Mutating a minibinder against a Klebsiella pneumoniae glycosyltransferase

The target was a glycosyltransferase from Klebsiella pneumoniae, possibly a single domain of it.

Target sequence: MHTNNLSGFSTSVWAVAKKNKIKIVHTARDYYLMHPNCTLFKNNENMNVKSLNVKAWSFFKKKKSAKIDVFIGISEFITNLHKNNGFFRESLCTTIYNPVVVNAIKQGENTQLTNKRVGFIGRLSEEKGFLEYCELAKNNRNYTFFAAGNYISEKEKERLSKFSNDANVNVLGYVPVEKFFNMVDIVILPIKWNEPFGRVVVESVLAGKLVISRKVGSLPELSQILPNIRLVDSLIDEFDEV

Starting binder sequence: QYFVEAEVEQDDDDPGIWLLFFNIAPVLPGSEDGYEYDEPNALYFALVVPLKSEAEAEALAERKFQIYDRLVN

Modelled complex:
């Protein structure tokens, strides 16, 4: 039996499978087993996994996770975060990165990007760093800034679009990823939450883009595997034209 | 009908502090023994209590369990 996402279901399915001598594989793609906020991100910061609130929610799920035979994280970060916090104690724990498909774009040795076209792609949200992206754009008006993606809701659109309008960010809405990569030279993803995989980062690198991102979640391990990823602590202070 | 469970754990930093963990959740329809519960609608919480031993923590958790079980069932 392979389980991926248990939000809306019960971890009791693991007990039933184990009682019937069925081997269980679980893949974690988010933080559901740790908190009902599956991102572990609240009030513009990553939650402390040692907090009483997280411990109370996860305690019984953590104990049930010992029934899992094989645990798969989609990054070393999410694998180790679960393992180091007492999840899957009886499991073979391993990391398997998500597959990434790149259409018609070859990874090139583009180390000299002279164009001043900057892009953000993904959910236009605080946890993805959209506000930091807009602040960067406001302070660097000699660059052209694009943002491809949608807001979470109309309420978030009303709140966040003020920042993009003031910063003169060209909000494109949904754009196919291939079209987006043809519009930009640099991809900036100032992700604030502990991103479990970072598919867009991988896609951007494979499209031959310079990626500027943050030292969170899976991003440090990706930067050791893939070229042209620069990780920053402060996007505004560390932004480099070259 | 509600599923109720309790467990205890000593605080990692202060050996005189105990955490009493509780789960109170609706039993799923068709649960024969009442052990399958509705996790999305579960209430998870913990009590932080200064106690001298694991035996005291277990005794208090059992007393709270009985109170909560009677309140919801």
């Amino acid at each position: 039996m392979h389980t991926n996402n248990l939000s809306g279901f019960s971890t009791s399915v693991w007990a039933v499978a184990k009682k019937n001598k069925i081997k269980i594989v679980h893949t974690a793609r988010d933080y559901y087993l740790m908190h009902p906020n599956c991102t572990l991100f609240k009030n513009n910061e990553n939650m402390n996994v040692k907090s009483l609130n997280v411990k109370a929610w996860s305690f019984f799920k953590k104990k049930k996770s010992a029934k899992i035979d094989v645990f798969i994280g989609i990054s070393e970060f999410i694998t180790n975060l679960h393992k180091n916090n007492g999840f899957f104690r009886e499991s073979l724990c391993t990391t398997i990165y998500n597959p990434v498909v790149v259409n018609a774009i070859k990874q090139g040795e583009n180390t000299q990007l002279t164009n001043k076209r900057v892009g953000f792609i993904g959910r236009l949200s605080e946890e993805k760093g959209f506000l930091e992206y807009c602040e960067l754009a406001k302070n660097n008006r000699n660059y052209t800034f694009f943002a491809a993606g949608n807001y979470i809701s109309e309420k978030e659109k009303e709140r966040l679009s003020k920042f993009s309008n003031d910063a003169n960010v060209n909000v494109l809405g949904y754009v196919p990823v291939e079209k987006f990569f043809n519009m930009v030279d640099i991809v900036i993803l100032p992700i604030k939450w502990n991103e479990p995989f970072g598919r867009v980062v991988v896609e951007s690198v494979l499209a031959g883009k310079l990626v500027i991102s943050r030292k969170v979640g899976s991003l440090p391990e990706l930067s050791q595997i893939l070229p042209n990823i620069r990780l920053v602590d402060s996007l505004i202070d560390e932004f480099d034209e070259v | 009908q509600y599923f109720v469970e309790a467990e205890v754990e000593q605080d990692d930093d202060d050996p005189g502090i105990w955490l009493l963990f509780f789960n109170i959740a609706p039993v799923l329809p068709g649960s024969e023994d009442g052990y399958e519960y509705d996790e999305p609608n579960a209430l998870y919480f913990a009590l932080v209590v200064p106690l001298k031993s694991e035996a005291e923590a277990e005794a208090l958790a059992e007393r709270k369990f009985q109170i909560y079980d009677r309140l919801v069932n």

Every structure and binding outcome described here came from prediction, not measurement.

Mutant 1. With Y44K, the predicted interface was worse than that of the starting design, which remained the working design. On the binder's third strand, Y44 had rested against target W57 and F60 and hydrogen-bonded to target K61. The mutant could not be placed reliably, so its contacts were unknown. Lysine plausibly covered the two rings less well while bringing a positive charge near target K61.

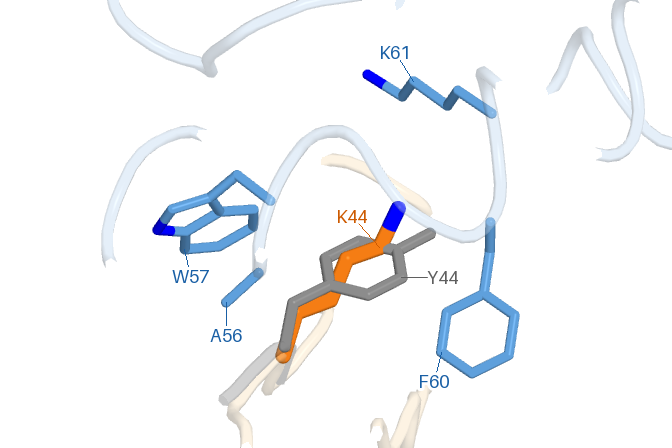
Y44K beside target A56, W57, F60 and K61, with the old side chain in gray, the new one in orange and target residues in blue. Dashes in these pictures mark polar contacts in a single prediction; the description keeps to bonds found in a majority of the models.

Mutant 2. Under E7G, predicted affinity went up, and this became the working design. On the first strand, E7 had lain against target F59 and F60 and formed a salt bridge with target K63; glycine only grazed the rings. Binder E5, E9 and E39 gained salt bridges to target K64, K55 and K61, respectively, while binder Y37 lost a backbone hydrogen bond to target S10 and binder E39 lost its packing against target T11. Removing the side chain may have let the binder settle into better charge pairings.

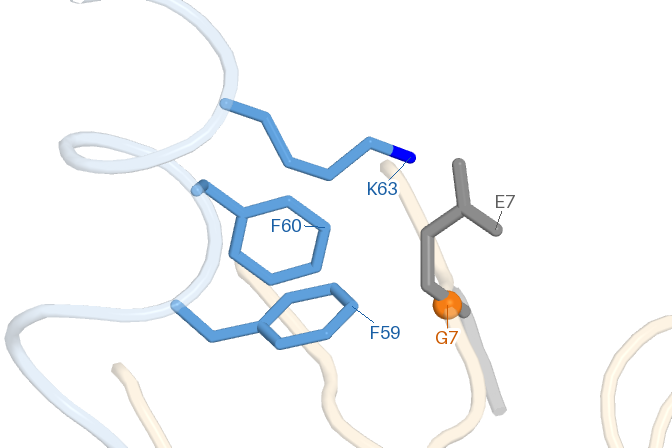
E7G beside target F59, F60 and K63.

Mutant 3. The Y37W mutant's predicted engagement with the target remained about steady, and the working design kept tyrosine. This loop residue traded a hydrogen bond to target K64 for packing against target S10, and binder E39 gained contact with target F9. The gains and the loss may have roughly cancelled.

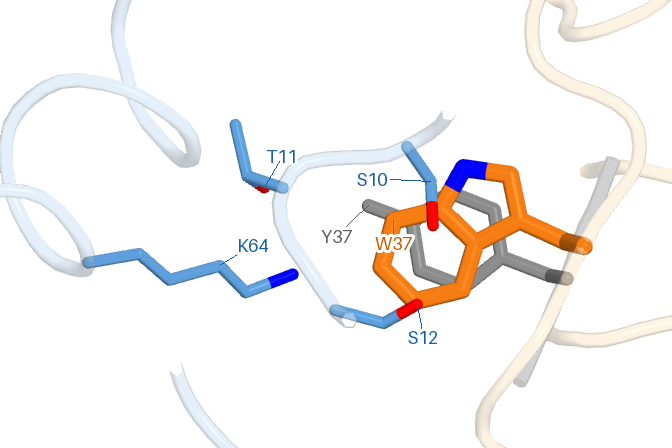
Y37W beside target S10, T11, S12 and K64.

Mutant 4. In terms of predicted binding, F21L with Y35E and E36L was a step backward and was dropped. On the second strand, L21 kept phenylalanine's contacts with target A56, F59 and F60 but not K55. Two loop positions that had hardly reached the target now did: E35 made a backbone hydrogen bond to target S12 and a salt bridge to target K19, and L36 met target V13. The binder also shifted, gaining some contacts but losing those from its Y44 to target K61 and its A46 to target L52. No single mutation could be blamed.

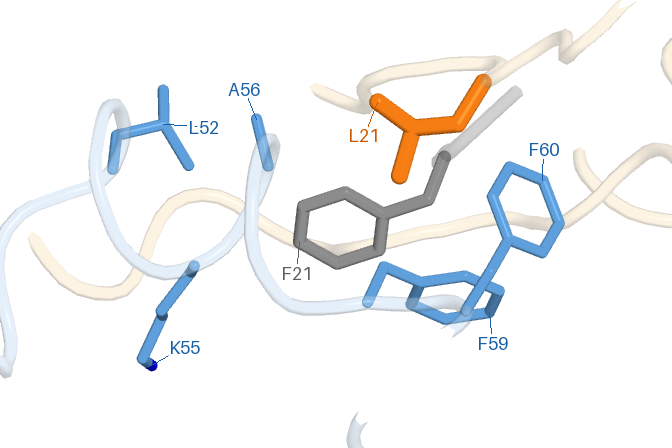
F21L beside target L52, K55, A56, F59 and F60.

Mutant 5. For E39M, predicted affinity fell relative to the working design, so glutamate stayed. From its loop, E39 had contacted target S10, hydrogen-bonded to target Y32 and formed a salt bridge with target K61. Methionine found no lasting contact, and binder Y44 also lost its hydrogen bond to target K61. This polar site appeared to favor a carboxylate, whose bonds a hydrophobic side chain could not replace.

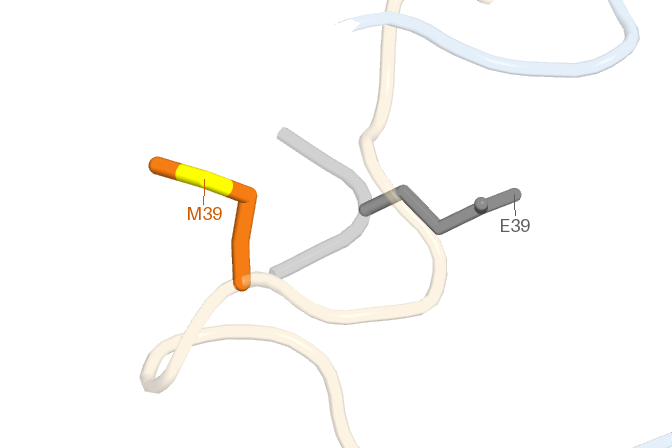
E39M, with the old binder laid onto the new pose and no target residue close enough to draw.

Mutant 6. With E9R, L19F and E36D, the predicted interface was far worse than the working design's, and none was kept. Previously, E9 on the first strand had paired with target K55, L19 on the second had packed against target L52, and loop residue E36 had skimmed target S12 and V16. No dependable pose emerged for the mutant. Charge reversal beside target K55 was one possible cause, but the three mutations were not tested separately.

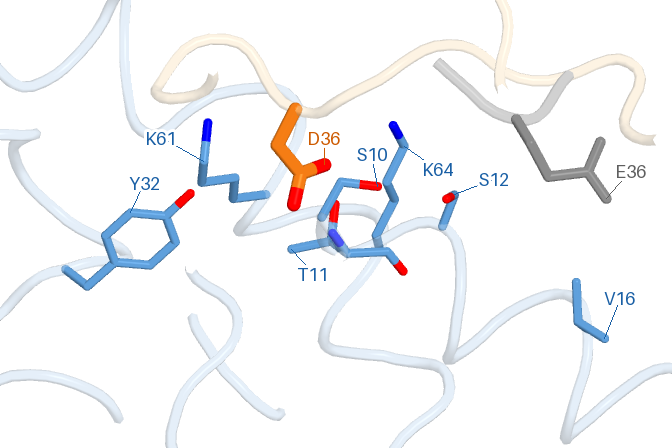
E36D, with the mutant laid onto the earlier design's pose, near target residues including S10, S12, V16 and K64.

Mutant 7. Under Y44I, predicted affinity held about steady, and the working design was unchanged. Isoleucine kept the contact with target W57 and added target A56, while giving up target F60 and the hydrogen bond to target K61. Set beside Y44K, this suggested that hydrophobic packing mattered more here than tyrosine's particular ring or hydroxyl.

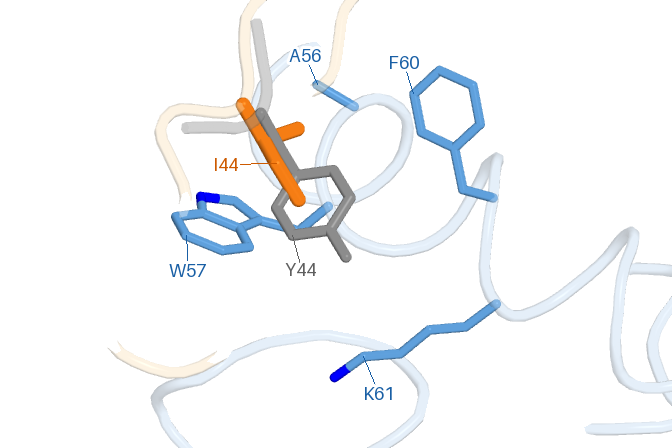
Y44I beside target A56, W57, F60 and K61.

Mutant 8. The A46I mutant's modelled engagement faded, and it was set aside. On the third strand, alanine had touched target L52; isoleucine reached both L52 and A56, and binder Y35 gained a backbone hydrogen bond to target S12. These added contacts did not explain the decline.

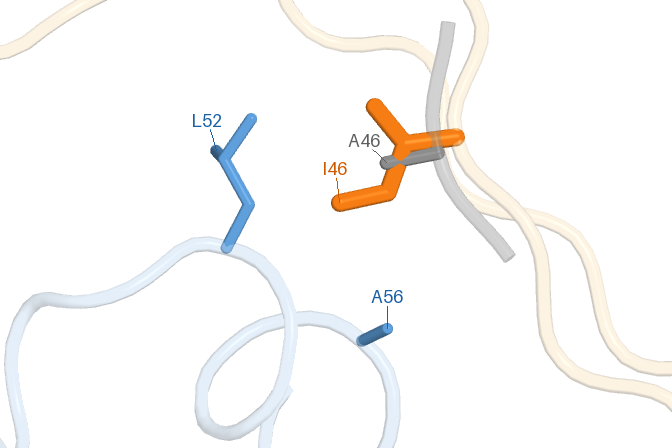
A46I beside target L52 and A56.

Mutant 9. In predicted binding, F22I with N23Y and Y44G was a large step backward and was discarded. All three sites had bordered target F60: on the second strand, F22 brushed it and N23 packed against it, while Y44 also engaged target W57 and K61. The mutant's placement was too uncertain to read contacts from. Stripping the side chain from position 44 may have left the target's rings uncovered, though either other mutation could have contributed.

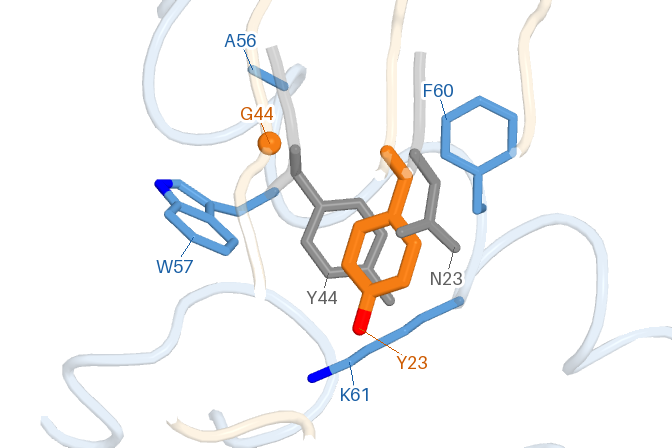
Y44G and N23Y beside target A56, W57, F60 and K61.

Mutant 10. For Y35D with E36L and E39D, predicted affinity rose, and all three loop mutations entered the working design. Positions 35 and 36 had made only glancing contact; now D35 formed a backbone hydrogen bond to target S12, and L36 lay against target S12 and V13. Unlike the earlier methionine, D39 preserved the bonds to target Y32 and K61. The loop seemed to gain hydrophobic contact while keeping its acidic anchor, although the credit could not be divided.

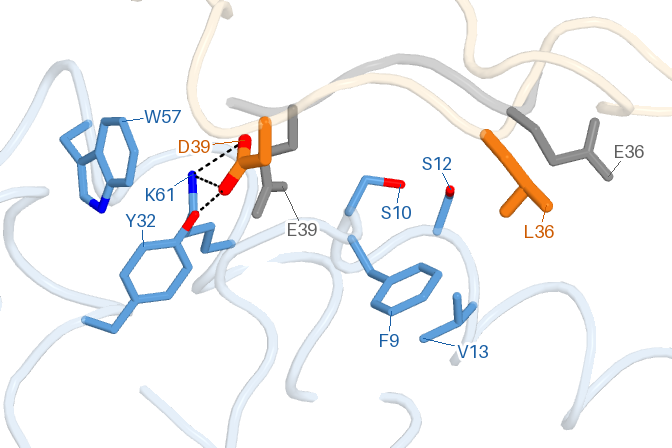
E39D and E36L beside target F9, S10, S12, V13, Y32, W57 and K61.

Mutant 11. With F45W, the predicted interface was worse, so phenylalanine stayed. Either ring at this third-strand position only grazed target A56. Binder V48 gained contact with target L52, but binder Y44 lost its hydrogen bond to target K61, suggesting that the larger ring acted indirectly, through its neighbors.

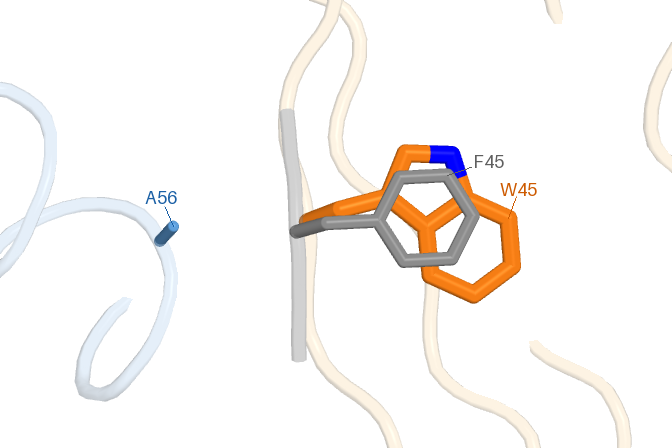
F45W beside target A56.

Mutant 12. Under A46V, predicted affinity went down sharply, and the working design kept alanine. Where alanine had packed against target L52, valine made only marginal contact with target L52 and A56. Together with A46I, this hinted that a branched side chain sat poorly here in these designs, though the small contact change hardly explained so large a drop.

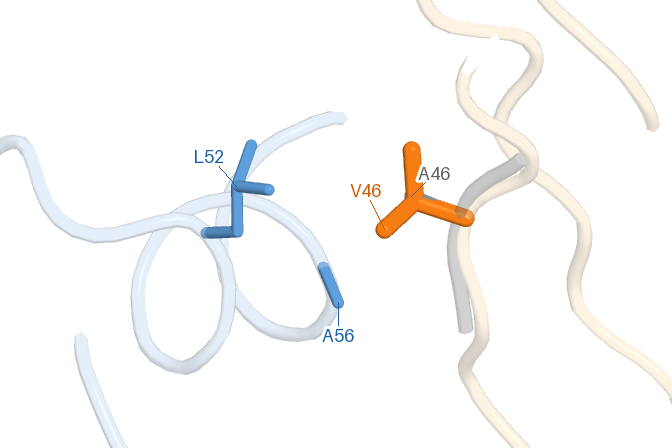
A46V beside target L52 and A56.

Mutant 13. With P40R, A46V and K64L in the binder, modelled engagement intensified, and this became the working design. In the loop, R40 kept proline's contact with target G8 but not S7. V46 now packed against target L52 and A56, while binder position 64, on the helix, had no stable target contact before or after. A backbone hydrogen bond to target S12 passed from binder D35 to Y37, and binder D39 gained contact with target W57. Since A46V alone had fared badly, its effect appeared to depend on its companions. Replacing proline may have let the loop resettle, but K64L could not be ruled out.

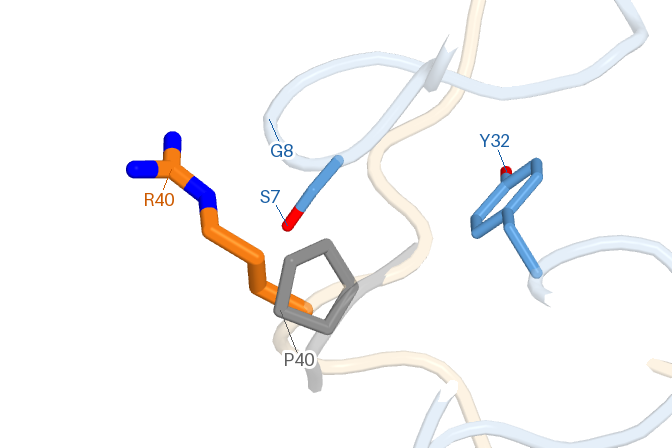
P40R beside target S7, G8 and Y32.

Mutant 14. In terms of predicted binding, V8L with L36S and Y37L was a major setback and was not kept. Position 8, on the first strand, still only skimmed target F59. S36 lost leucine's hold on target S12, V13 and V16. L37 merely brushed target G8, whereas tyrosine had hydrogen-bonded to target S10, S12 and K64. Binder D39 also lost its backbone bond to target F9, so loosening of the loop was the likely cause.

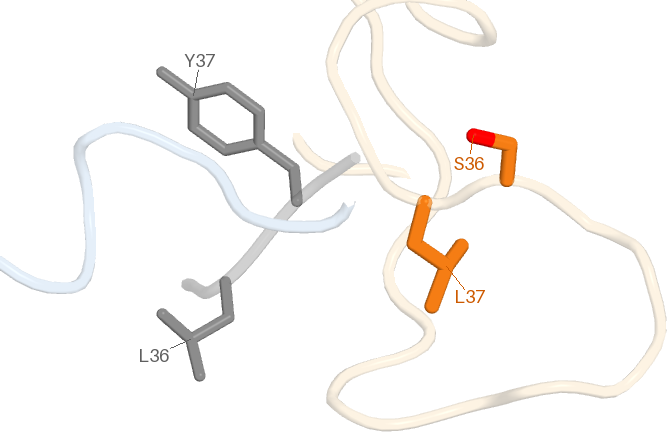
Y37L and L36S, with the old binder laid onto the new pose and no target residue close enough to draw.

Mutant 15. For L36E with Y37F and D38R, predicted affinity fell steeply, and the working design stood. E36 left target S12, V13 and V16 and scarcely reached G8. F37 held none of tyrosine's contacts, and R38 lost aspartate's contact with target G8. Binder L28 and D39 also let go of target F9, and binder D35 lost a salt bridge to target K19. The loop seemed to have come away as a unit.

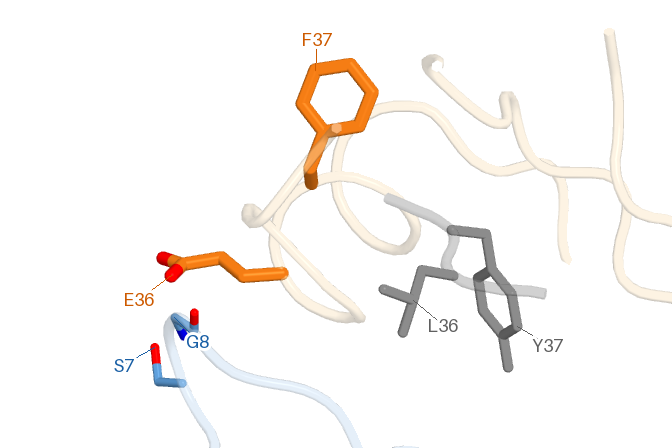
L36E and Y37F near target S7 and G8, with the old binder laid onto the new pose.

Mutant 16. With F22M, Y37R and V46I, the predicted interface was far worse, and the mutant was discarded. Position 22 still only brushed target F60, and I46 added target K55 to valine's contacts. R37 touched target S12 but lost tyrosine's hydrogen bonds and put a positive charge near target K64. Binder L36 slipped off target S12 and V16, and binder D33 lost a salt bridge to target K19. Repulsion may have unsettled the loop, though isoleucine at position 46 had also fared poorly before.

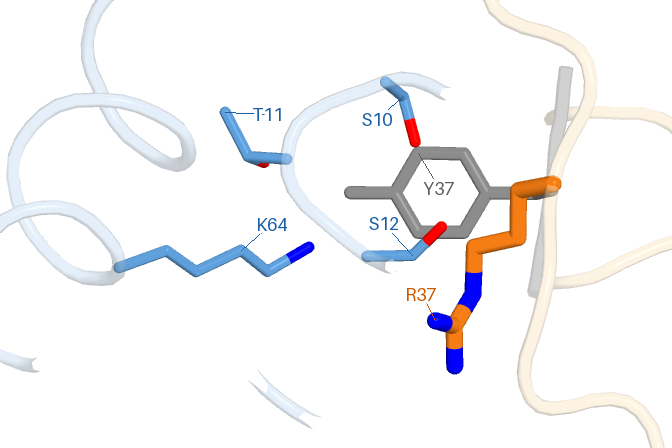
Y37R beside target S10, T11, S12 and K64.

The best design overall was mutant 13, carrying E7G, Y35D, E36L, E39D, P40R, A46V and K64L. It was predicted to bind far better than the start, with a confidently modelled interface.

Final binder sequence: QYFVEAGVEQDDDDPGIWLLFFNIAPVLPGSEDGDLYDDRNALYFVLVVPLKSEAEAEALAERLFQIYDRLVN

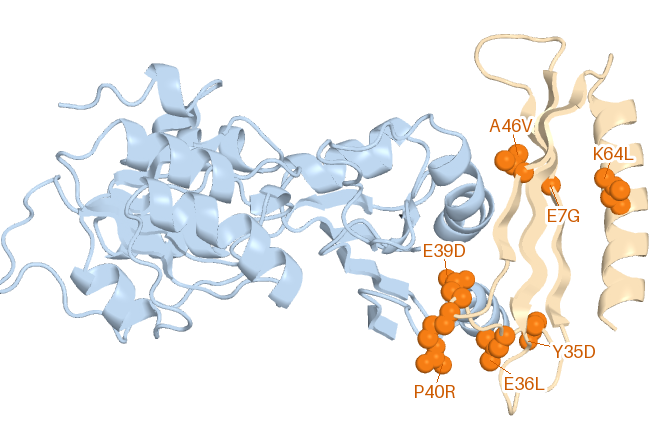
The final complex, with the target in pale blue, the binder in pale orange and side chains that differ from the start as orange spheres.

On this target, the predictions favored a sheet covering the hydrophobic patch of L52, A56, W57, F59 and F60, using binder L19, F21, N23, Y44 and V46. Position 44 accepted tyrosine or isoleucine, and position 7 did better as glycine than as glutamate. Acidic residues met the surrounding lysines: binder E5 paired with target K64, E9 and D12 with target K55, and D33 and D35 with target K19. In the binder's loop, the favored pattern was leucine at 36, tyrosine at 37 (tryptophan was tolerated earlier) and a carboxylate at 39 facing target Y32 and K61.

The predictions disfavored lysine at binder position 44, methionine at 39, tryptophan at 45 and enlarging A46 on its own; valine there succeeded only alongside P40R and K64L. They also disfavored combinations that placed arginine near the target's lysines or replaced L36 and Y37 together.